The target was an AMOP domain-containing protein.

Target sequence: MSCKSEFLKKYMHKVVNDLPSCPCAYPTEVAYSTAEIYDRIKQKNFRWKDASGPKEKLEIYKPTARYCIRSMLSLESTTLAAQHCCYDDNMQLITRGKGAGTPNLISIEFSAELHYKVDILPWIICKGDWSRYNEARPPNNGQKCTENPSDEDYYKQFQEAREY

Starting binder: MSEYKRLLLEKLDRFFDDAIERFEAALRDPGLPERRRRQIEALLKFMPQIQSDQIELVARSDISEETIRRAIRALR

Predicted structure:
Amino acid sequence: MSCKSEFLKKYMHKVVNDLPSCPCAYPTEVAYSTAEIYDRIKQKNFRWKDASGPKEKLEIYKPTARYCIRSMLSLESTTLAAQHCCYDDNMQLITRGKGAGTPNLISIEFSAELHYKVDILPWIICKGDWSRYNEARPPNNGQKCTENPSDEDYYKQFQEAREY
Amino acid sequence: MSEYKRLLLEKLDRFFDDAIERFEAALRDPGLPERRRRQIEALLKFMPQIQSDQIELVARSDISEETIRRAIRALR
């Protein structure tokens, strides 16, 4: 089953350049409020909001992720996109595989309904084929965090994805 | 093509048509903040192509009725 969009790959490349890089560790202050974190690559501060609650249904959409965050829209945002980062039980960034966060083309802050139809529906239609989904929406590791999961676990996930 | 898949395609196509119309109407509002205007204009340049890609994704995929029902429920 093919779950790809050549247009989306091109458009996502344009929008992700202005998004912040994912922190290597889950910023625990987001559990209580928004967090403002300096991004050394973009050389400015970004605000982040927790995305770990039950409504996120992580066990379905980002299996193996325990926590997630989303970047918030700002007055200086040129697009309606948001960065999305997910973390394992040890609060370490998941950089690849089925639990890795993936950028949202449409921030839920702008429109939850449009976000679901543009960002979530393709994942549902493709039965969680994260390997094809991630081609158009590549997980961010601009901070060069330690690869997670390990090569062995990643290969196993990749083999499982091919079987669907 | 199953009846559920046809229903999903119709709902999705109508949603995007309606969204495009709403955004075009918002751009005609002189009170719309300029930053929001630029964001909506950028999105509208690509909305018809996003719509076409989503419709093609659904139409070309070999989707079970269970997956289609799940997708319809998620769309609410």

Every structure and binding outcome here is a prediction from a modelled interface, not a measurement.

## Step 1: Arg36, Gln49, Asp53

The first variant changed binder arginine 36 to leucine, glutamine 49 to alanine and aspartate 53 to leucine. It was predicted to bind far worse, so the starting design remained the template. Arg36 and Gln49 had rested against target Phe110 and Phe7, while Asp53 hydrogen-bonded to target Ser5. The variant could not be placed reliably, leaving its contacts unknown.

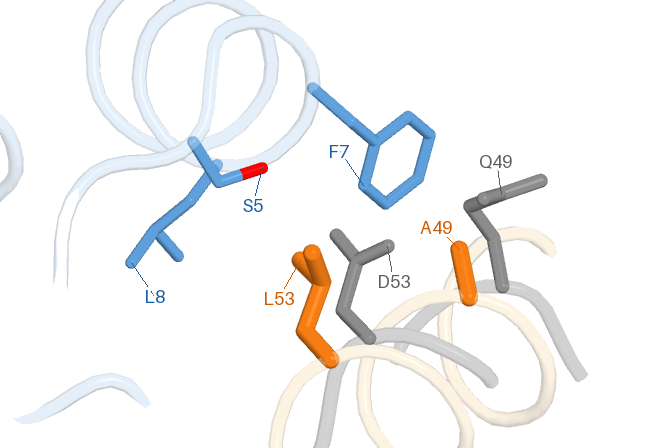
Aspartate 53 to leucine and glutamine 49 to alanine, with old side chains gray, new ones orange, and target Ser5, Phe7 and Leu8 blue. In every panel, a dashed line is a polar contact in that particular model; some don't hold up in repeat predictions, and the text doesn't count them.

## Step 2: Phe15

After phenylalanine 15 to tryptophan, the modelled interface was plausibly more stable, and this became the template. Both rings, on the binder's first helix, lay against target Glu113, Leu114 and Lys117. The larger indole may have covered that patch more fully, though binder Arg38 and Gln39 also gained contact with target Thr78.

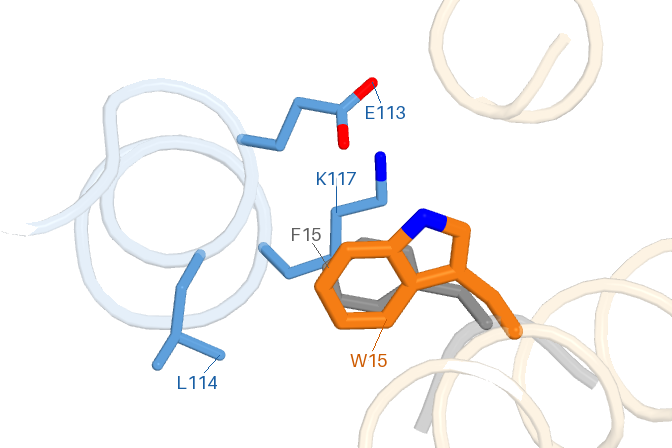
Phenylalanine 15 to tryptophan, beside target Glu113, Leu114 and Lys117.

## Step 3: Ala42

With alanine 42 to isoleucine, predicted affinity held about steady, and the template kept alanine. This second-helix position had made no lasting contact, and isoleucine only grazed target Thr78, probably burying too little surface to matter.

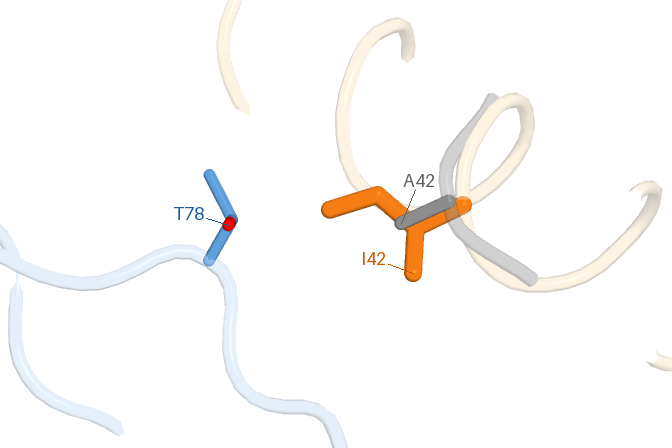
Alanine 42 to isoleucine, beside target Thr78.

## Step 4: Phe16, Leu57

The variant combining phenylalanine 16 to leucine with leucine 57 to isoleucine was dropped: predicted binding was far worse. Phe16 had only brushed the target, whereas Leu57 had nestled among target Cys3, Pro122 and Ile125. No dependable binding geometry emerged to explain why such conservative mutations cost so much.

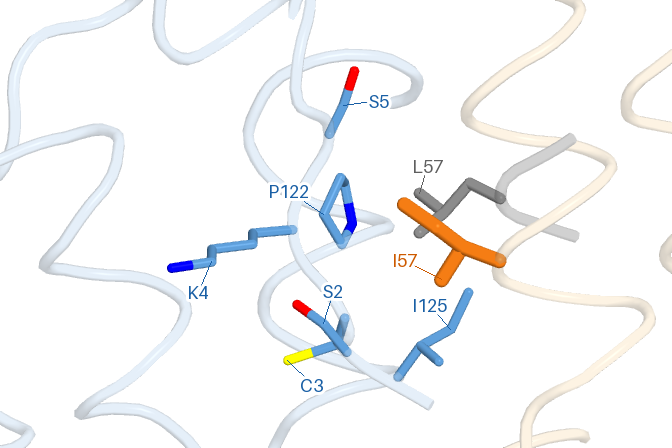
Leucine 57 to isoleucine, with target Cys3, Pro122 and Ile125.

## Step 5: Leu57, Ile63, Leu75

After leucine 57 to isoleucine, isoleucine 63 to aspartate and leucine 75 to arginine, the modelled interface looked far less stable, and the template stood.

Ile57 touched target Lys4 instead of Pro122. In the binder's loop, Asp63 formed a salt bridge with target Lys127 but gave up Ile125, and on the third helix Arg75 lost leucine's contact with target Lys117. The new charge pair apparently could not repay the lost packing, though binder Arg35 also lost hydrogen bonds to the target backbone.

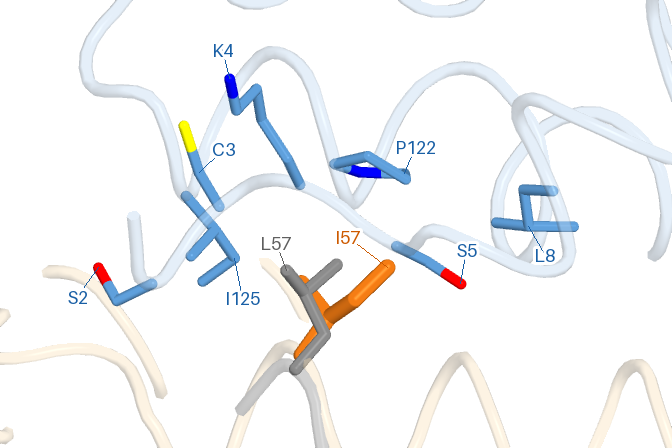
Leucine 57 to isoleucine, with target Cys3, Lys4, Pro122 and Ile125.

## Step 6: Leu12, Arg38, Leu75

With leucine 12 to methionine, arginine 38 to tyrosine and leucine 75 to tryptophan, predicted affinity fell sharply, and none was kept. Met12 still touched target Leu121, and Tyr38 target Thr78. Trp75 even added a backbone hydrogen bond to target Lys117. Binder Gln39 slipped off target Phe110, but the contacts hardly explained so large a fall.

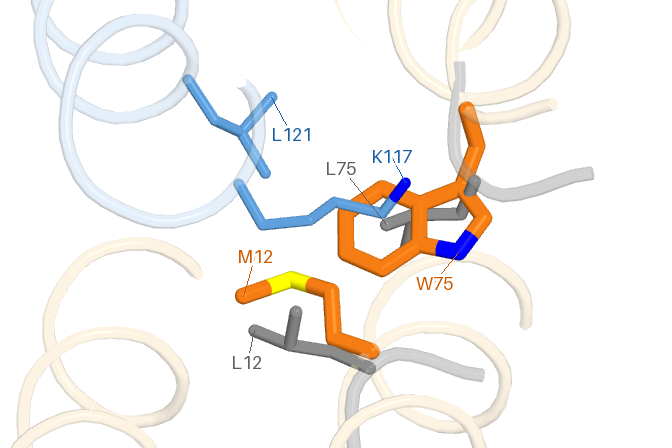
Leucine 75 to tryptophan and leucine 12 to methionine, beside target Lys117 and Leu121.

## Step 7: Phe16, Ala74

The variant with phenylalanine 16 to tyrosine and alanine 74 to serine was a keeper, predicted to bind better. Tyr16 settled against target Val118, while Ser74 stayed on target Tyr116 and gained a backbone hydrogen bond to Lys117. Each mutation added only a hydroxyl, and either may have improved the fit along this target helix.

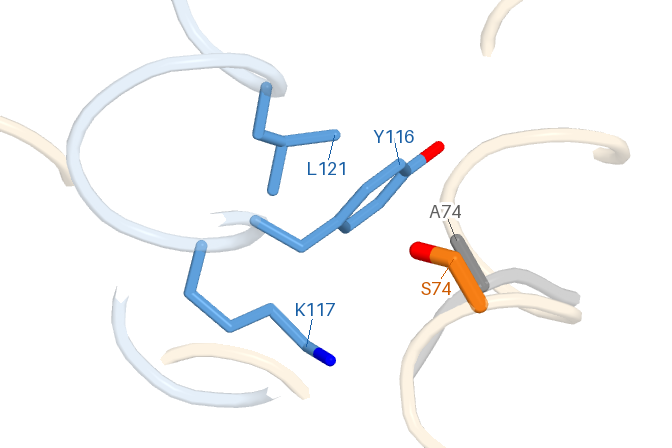
Alanine 74 to serine, beside target Tyr116, Lys117 and Leu121.

## Step 8: Trp15, Phe46

After tryptophan 15 to phenylalanine and phenylalanine 46 to histidine, the computed interface was plausibly less stable, so both were discarded. His46 preserved the contacts with target Phe7 and Tyr11. Phe15, lacking the indole NH, lost the hydrogen bond that Trp15 made to target Glu113 in this template. That fitted the preference for tryptophan in step 2, though histidine may have contributed.

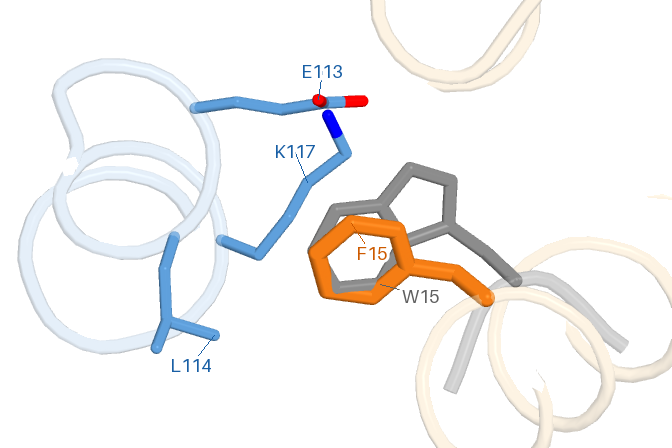
Tryptophan 15 to phenylalanine, beside target Glu113, Leu114 and Lys117.

## Step 9: Arg36, Leu43, Arg60

A binder carrying arginine 36 to tyrosine, leucine 43 to phenylalanine and arginine 60 to alanine was expected to have far lower affinity, and was set aside. Tyr36 stayed on target Phe110, but Phe43 exchanged that ring for target Ile106, and Ala60 lost arginine's hydrogen bond to the backbone of target Lys4. Either crowding in a hydrophobic patch or the missing bond could have hurt.

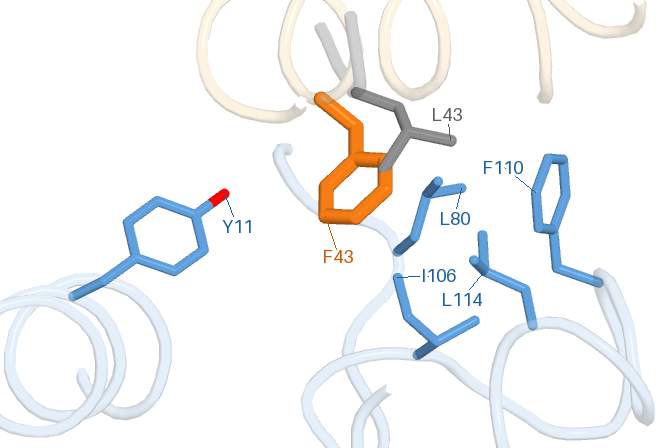
Leucine 43 to phenylalanine, among target Leu80, Ile106, Phe110 and Leu114.

## Step 10: Arg35, Ala42, Phe46

The variant with arginine 35 to glutamate, alanine 42 to isoleucine and phenylalanine 46 to isoleucine became the template, with better predicted binding.

Glu35 remained against target Leu75 but lost the hydrogen bond to Ser74's backbone. Ile42 now pressed on target Thr78 and Thr79, while Ile46 kept target Tyr11 and released Phe7. Since Ile42 alone had made little difference in step 3, the gain presumably came from the other mutations or from the combination.

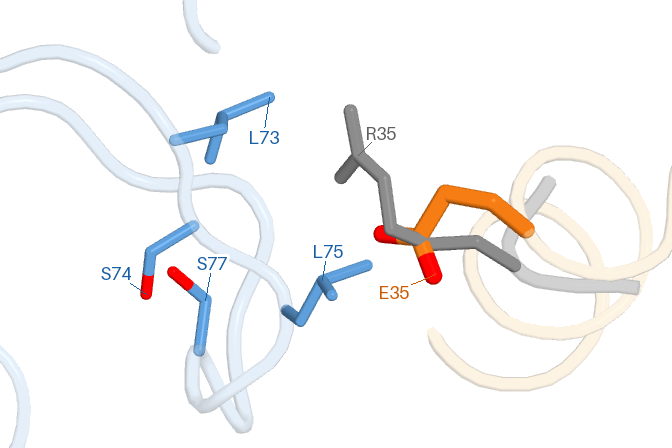
Arginine 35 to glutamate, beside target Leu73, Ser74, Leu75 and Ser77.

## Step 11: Gln49, Gln54, Arg60

After glutamine 49 to tryptophan, glutamine 54 to tyrosine and arginine 60 to glutamine, the modelled interface was plausibly less stable, leaving the template unchanged. Trp49 stayed on target Phe7. Tyr54 traded a hydrogen bond to target Lys117's backbone for packing against Leu121, Pro122 and Ile125, and Gln60 lost the bonds to the backbone of target Ser2 and Lys4. Those polar links may have been worth more than extra aromatic surface.

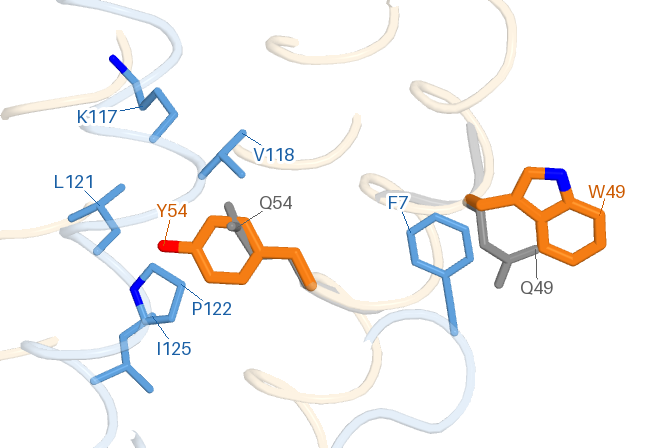
Glutamine 54 to tyrosine and glutamine 49 to tryptophan, with target Phe7, Lys117, Leu121, Pro122 and Ile125.

## Step 12: Leu43

With leucine 43 to valine, predicted affinity stayed about level, and leucine was retained. The shorter side chain kept target Leu80 and Phe110 but no longer reached Leu114. Binder Ile42 picked up target Leu80, perhaps compensating.

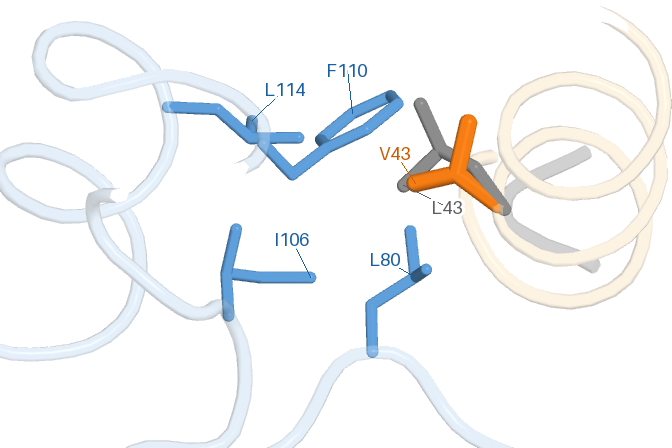
Leucine 43 to valine, among target Leu80, Ile106, Phe110 and Leu114.

## Step 13: Tyr16, Ile46, Leu75

The variant with tyrosine 16 to isoleucine, isoleucine 46 to methionine and leucine 75 to tyrosine was dropped for far worse predicted binding. Tyr16 had by now only skimmed the target, while Ile46 and Leu75 had leaned on target Tyr11 and Lys117. The new complex was too uncertain to reveal a cause.

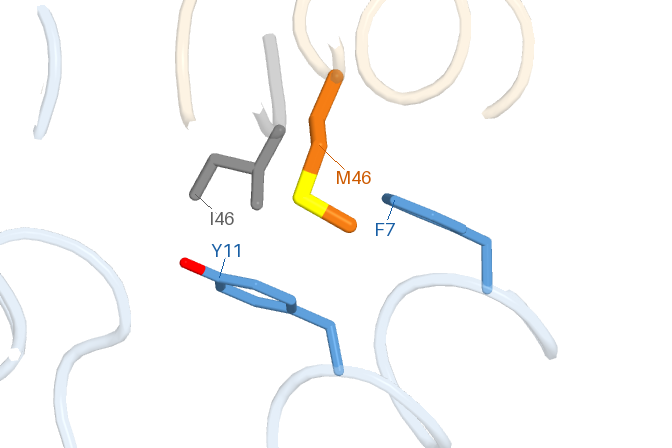
Isoleucine 46 to methionine, with target Phe7 and Tyr11.

## Step 14: Leu75

After leucine 75 to phenylalanine, the modelled interface was plausibly as stable as before, and the template kept leucine. Both residues lay against target Lys117, whose hydrocarbon stem offers a nonpolar surface. The ring found no additional partner.

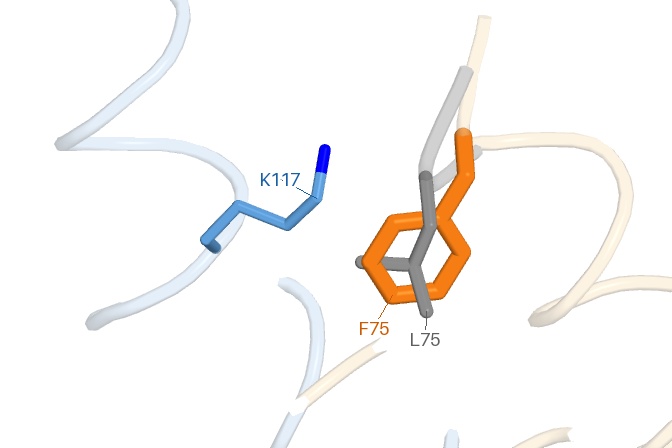
Leucine 75 to phenylalanine, beside target Lys117.

## Step 15: Tyr4, Phe23, Ser61

When the binder carried tyrosine 4 to leucine, phenylalanine 23 to tyrosine and serine 61 to threonine, predicted affinity rose, and all three entered the template. Position 4 made no lasting target contact either way, and Tyr23 kept target Phe110 and Leu114. In the loop, Thr61 settled against target Met1 and Ile125, where serine had only brushed the latter. Its extra methyl offered a plausible explanation, but was never tested alone.

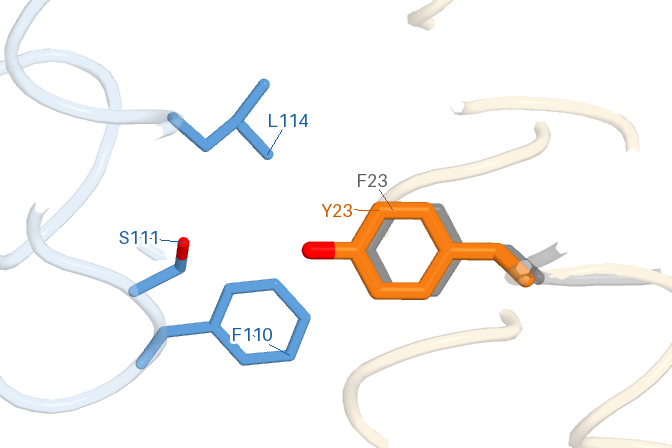
Phenylalanine 23 to tyrosine, beside target Phe110, Ser111 and Leu114.

## Step 16: Arg38, Gln39, Arg60

The variant with arginine 38 to glutamine, glutamine 39 to valine and arginine 60 to glutamate was dropped, as it was predicted to bind worse. Val39 added contact with target Thr78. However, Gln38 lost the hydrogen bonds to the backbone of target Ser74 and Ser77, and Glu60 those to target Ser2 and Lys4. Arginine's long reach and hydrogen-bond donors probably suited these loops better.

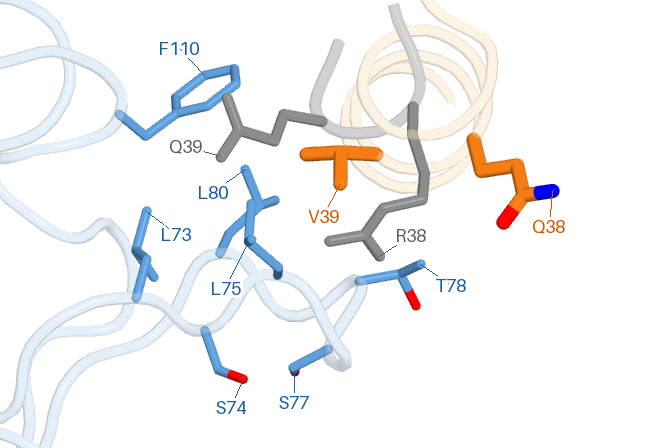
Glutamine 39 to valine and arginine 38 to glutamine, with target Ser74, Ser77, Thr78, Leu80 and Phe110.

## Step 17: Tyr16, Arg38, Gln54

After tyrosine 16 to serine, arginine 38 to asparagine and glutamine 54 to tyrosine, the modelled interface looked far less stable, and the template stood. Neither Ser16 nor Asn38 held on to the target. Tyr54 bonded to the backbone of target Val118 instead of Lys117, and its bulk may have displaced its neighbors: binder Leu57 lost target Pro122, and binder Val58 lost target Ile125.

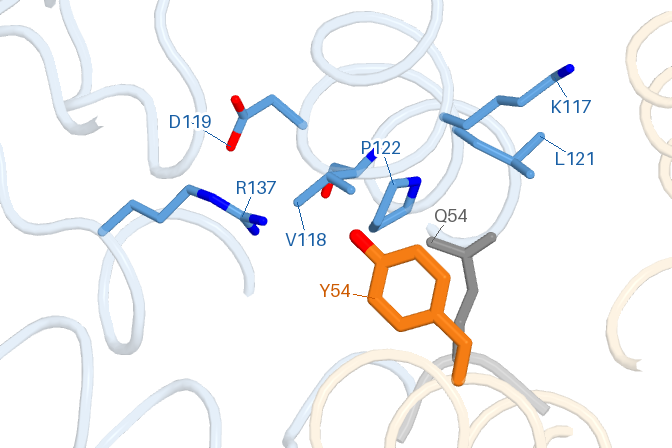
Glutamine 54 to tyrosine, beside target Lys117, Val118 and Pro122.

## What this target wants

The best design was the template from step 15, predicted to bind far better than the start. It carried the new residues Leu4, Trp15, Tyr16, Tyr23, Glu35, Ile42, Ile46, Thr61 and Ser74.

Final binder: MSELKRLLLEKLDRWYDDAIERYEAALRDPGLPEERRRQIEILLKIMPQIQSDQIELVARTDISEETIRRAIRSLR

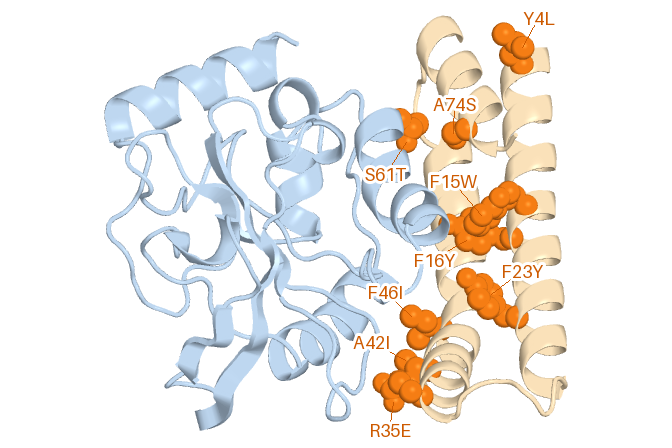
The final complex, with the target pale blue, the binder pale orange and side chains that differ from the start as orange spheres.

The predictions favored nonpolar cover for the target's surface from Phe110 to Ile125. On the binder, that meant aromatic rings at 15 and 23 and aliphatic side chains at 43, 57, 58 and 63. Tryptophan at 15 was the only gain traced to a single mutation. Valine at 43 and phenylalanine at 75 were tolerated, while Tyr16, Ile42, Ile46, Thr61 and Ser74 arrived in favorable combinations.

Around that core, the predictions favored long polar side chains that reached the target's backbone: binder Arg38, Gln54 and Arg60. Every variant replacing one of these fared worse, though always alongside other mutations. With the same caveat, the predictions argued against isoleucine at binder position 57, extra bulk at 43, a charge at 63 or 75, and losing the aromatic ring at 16.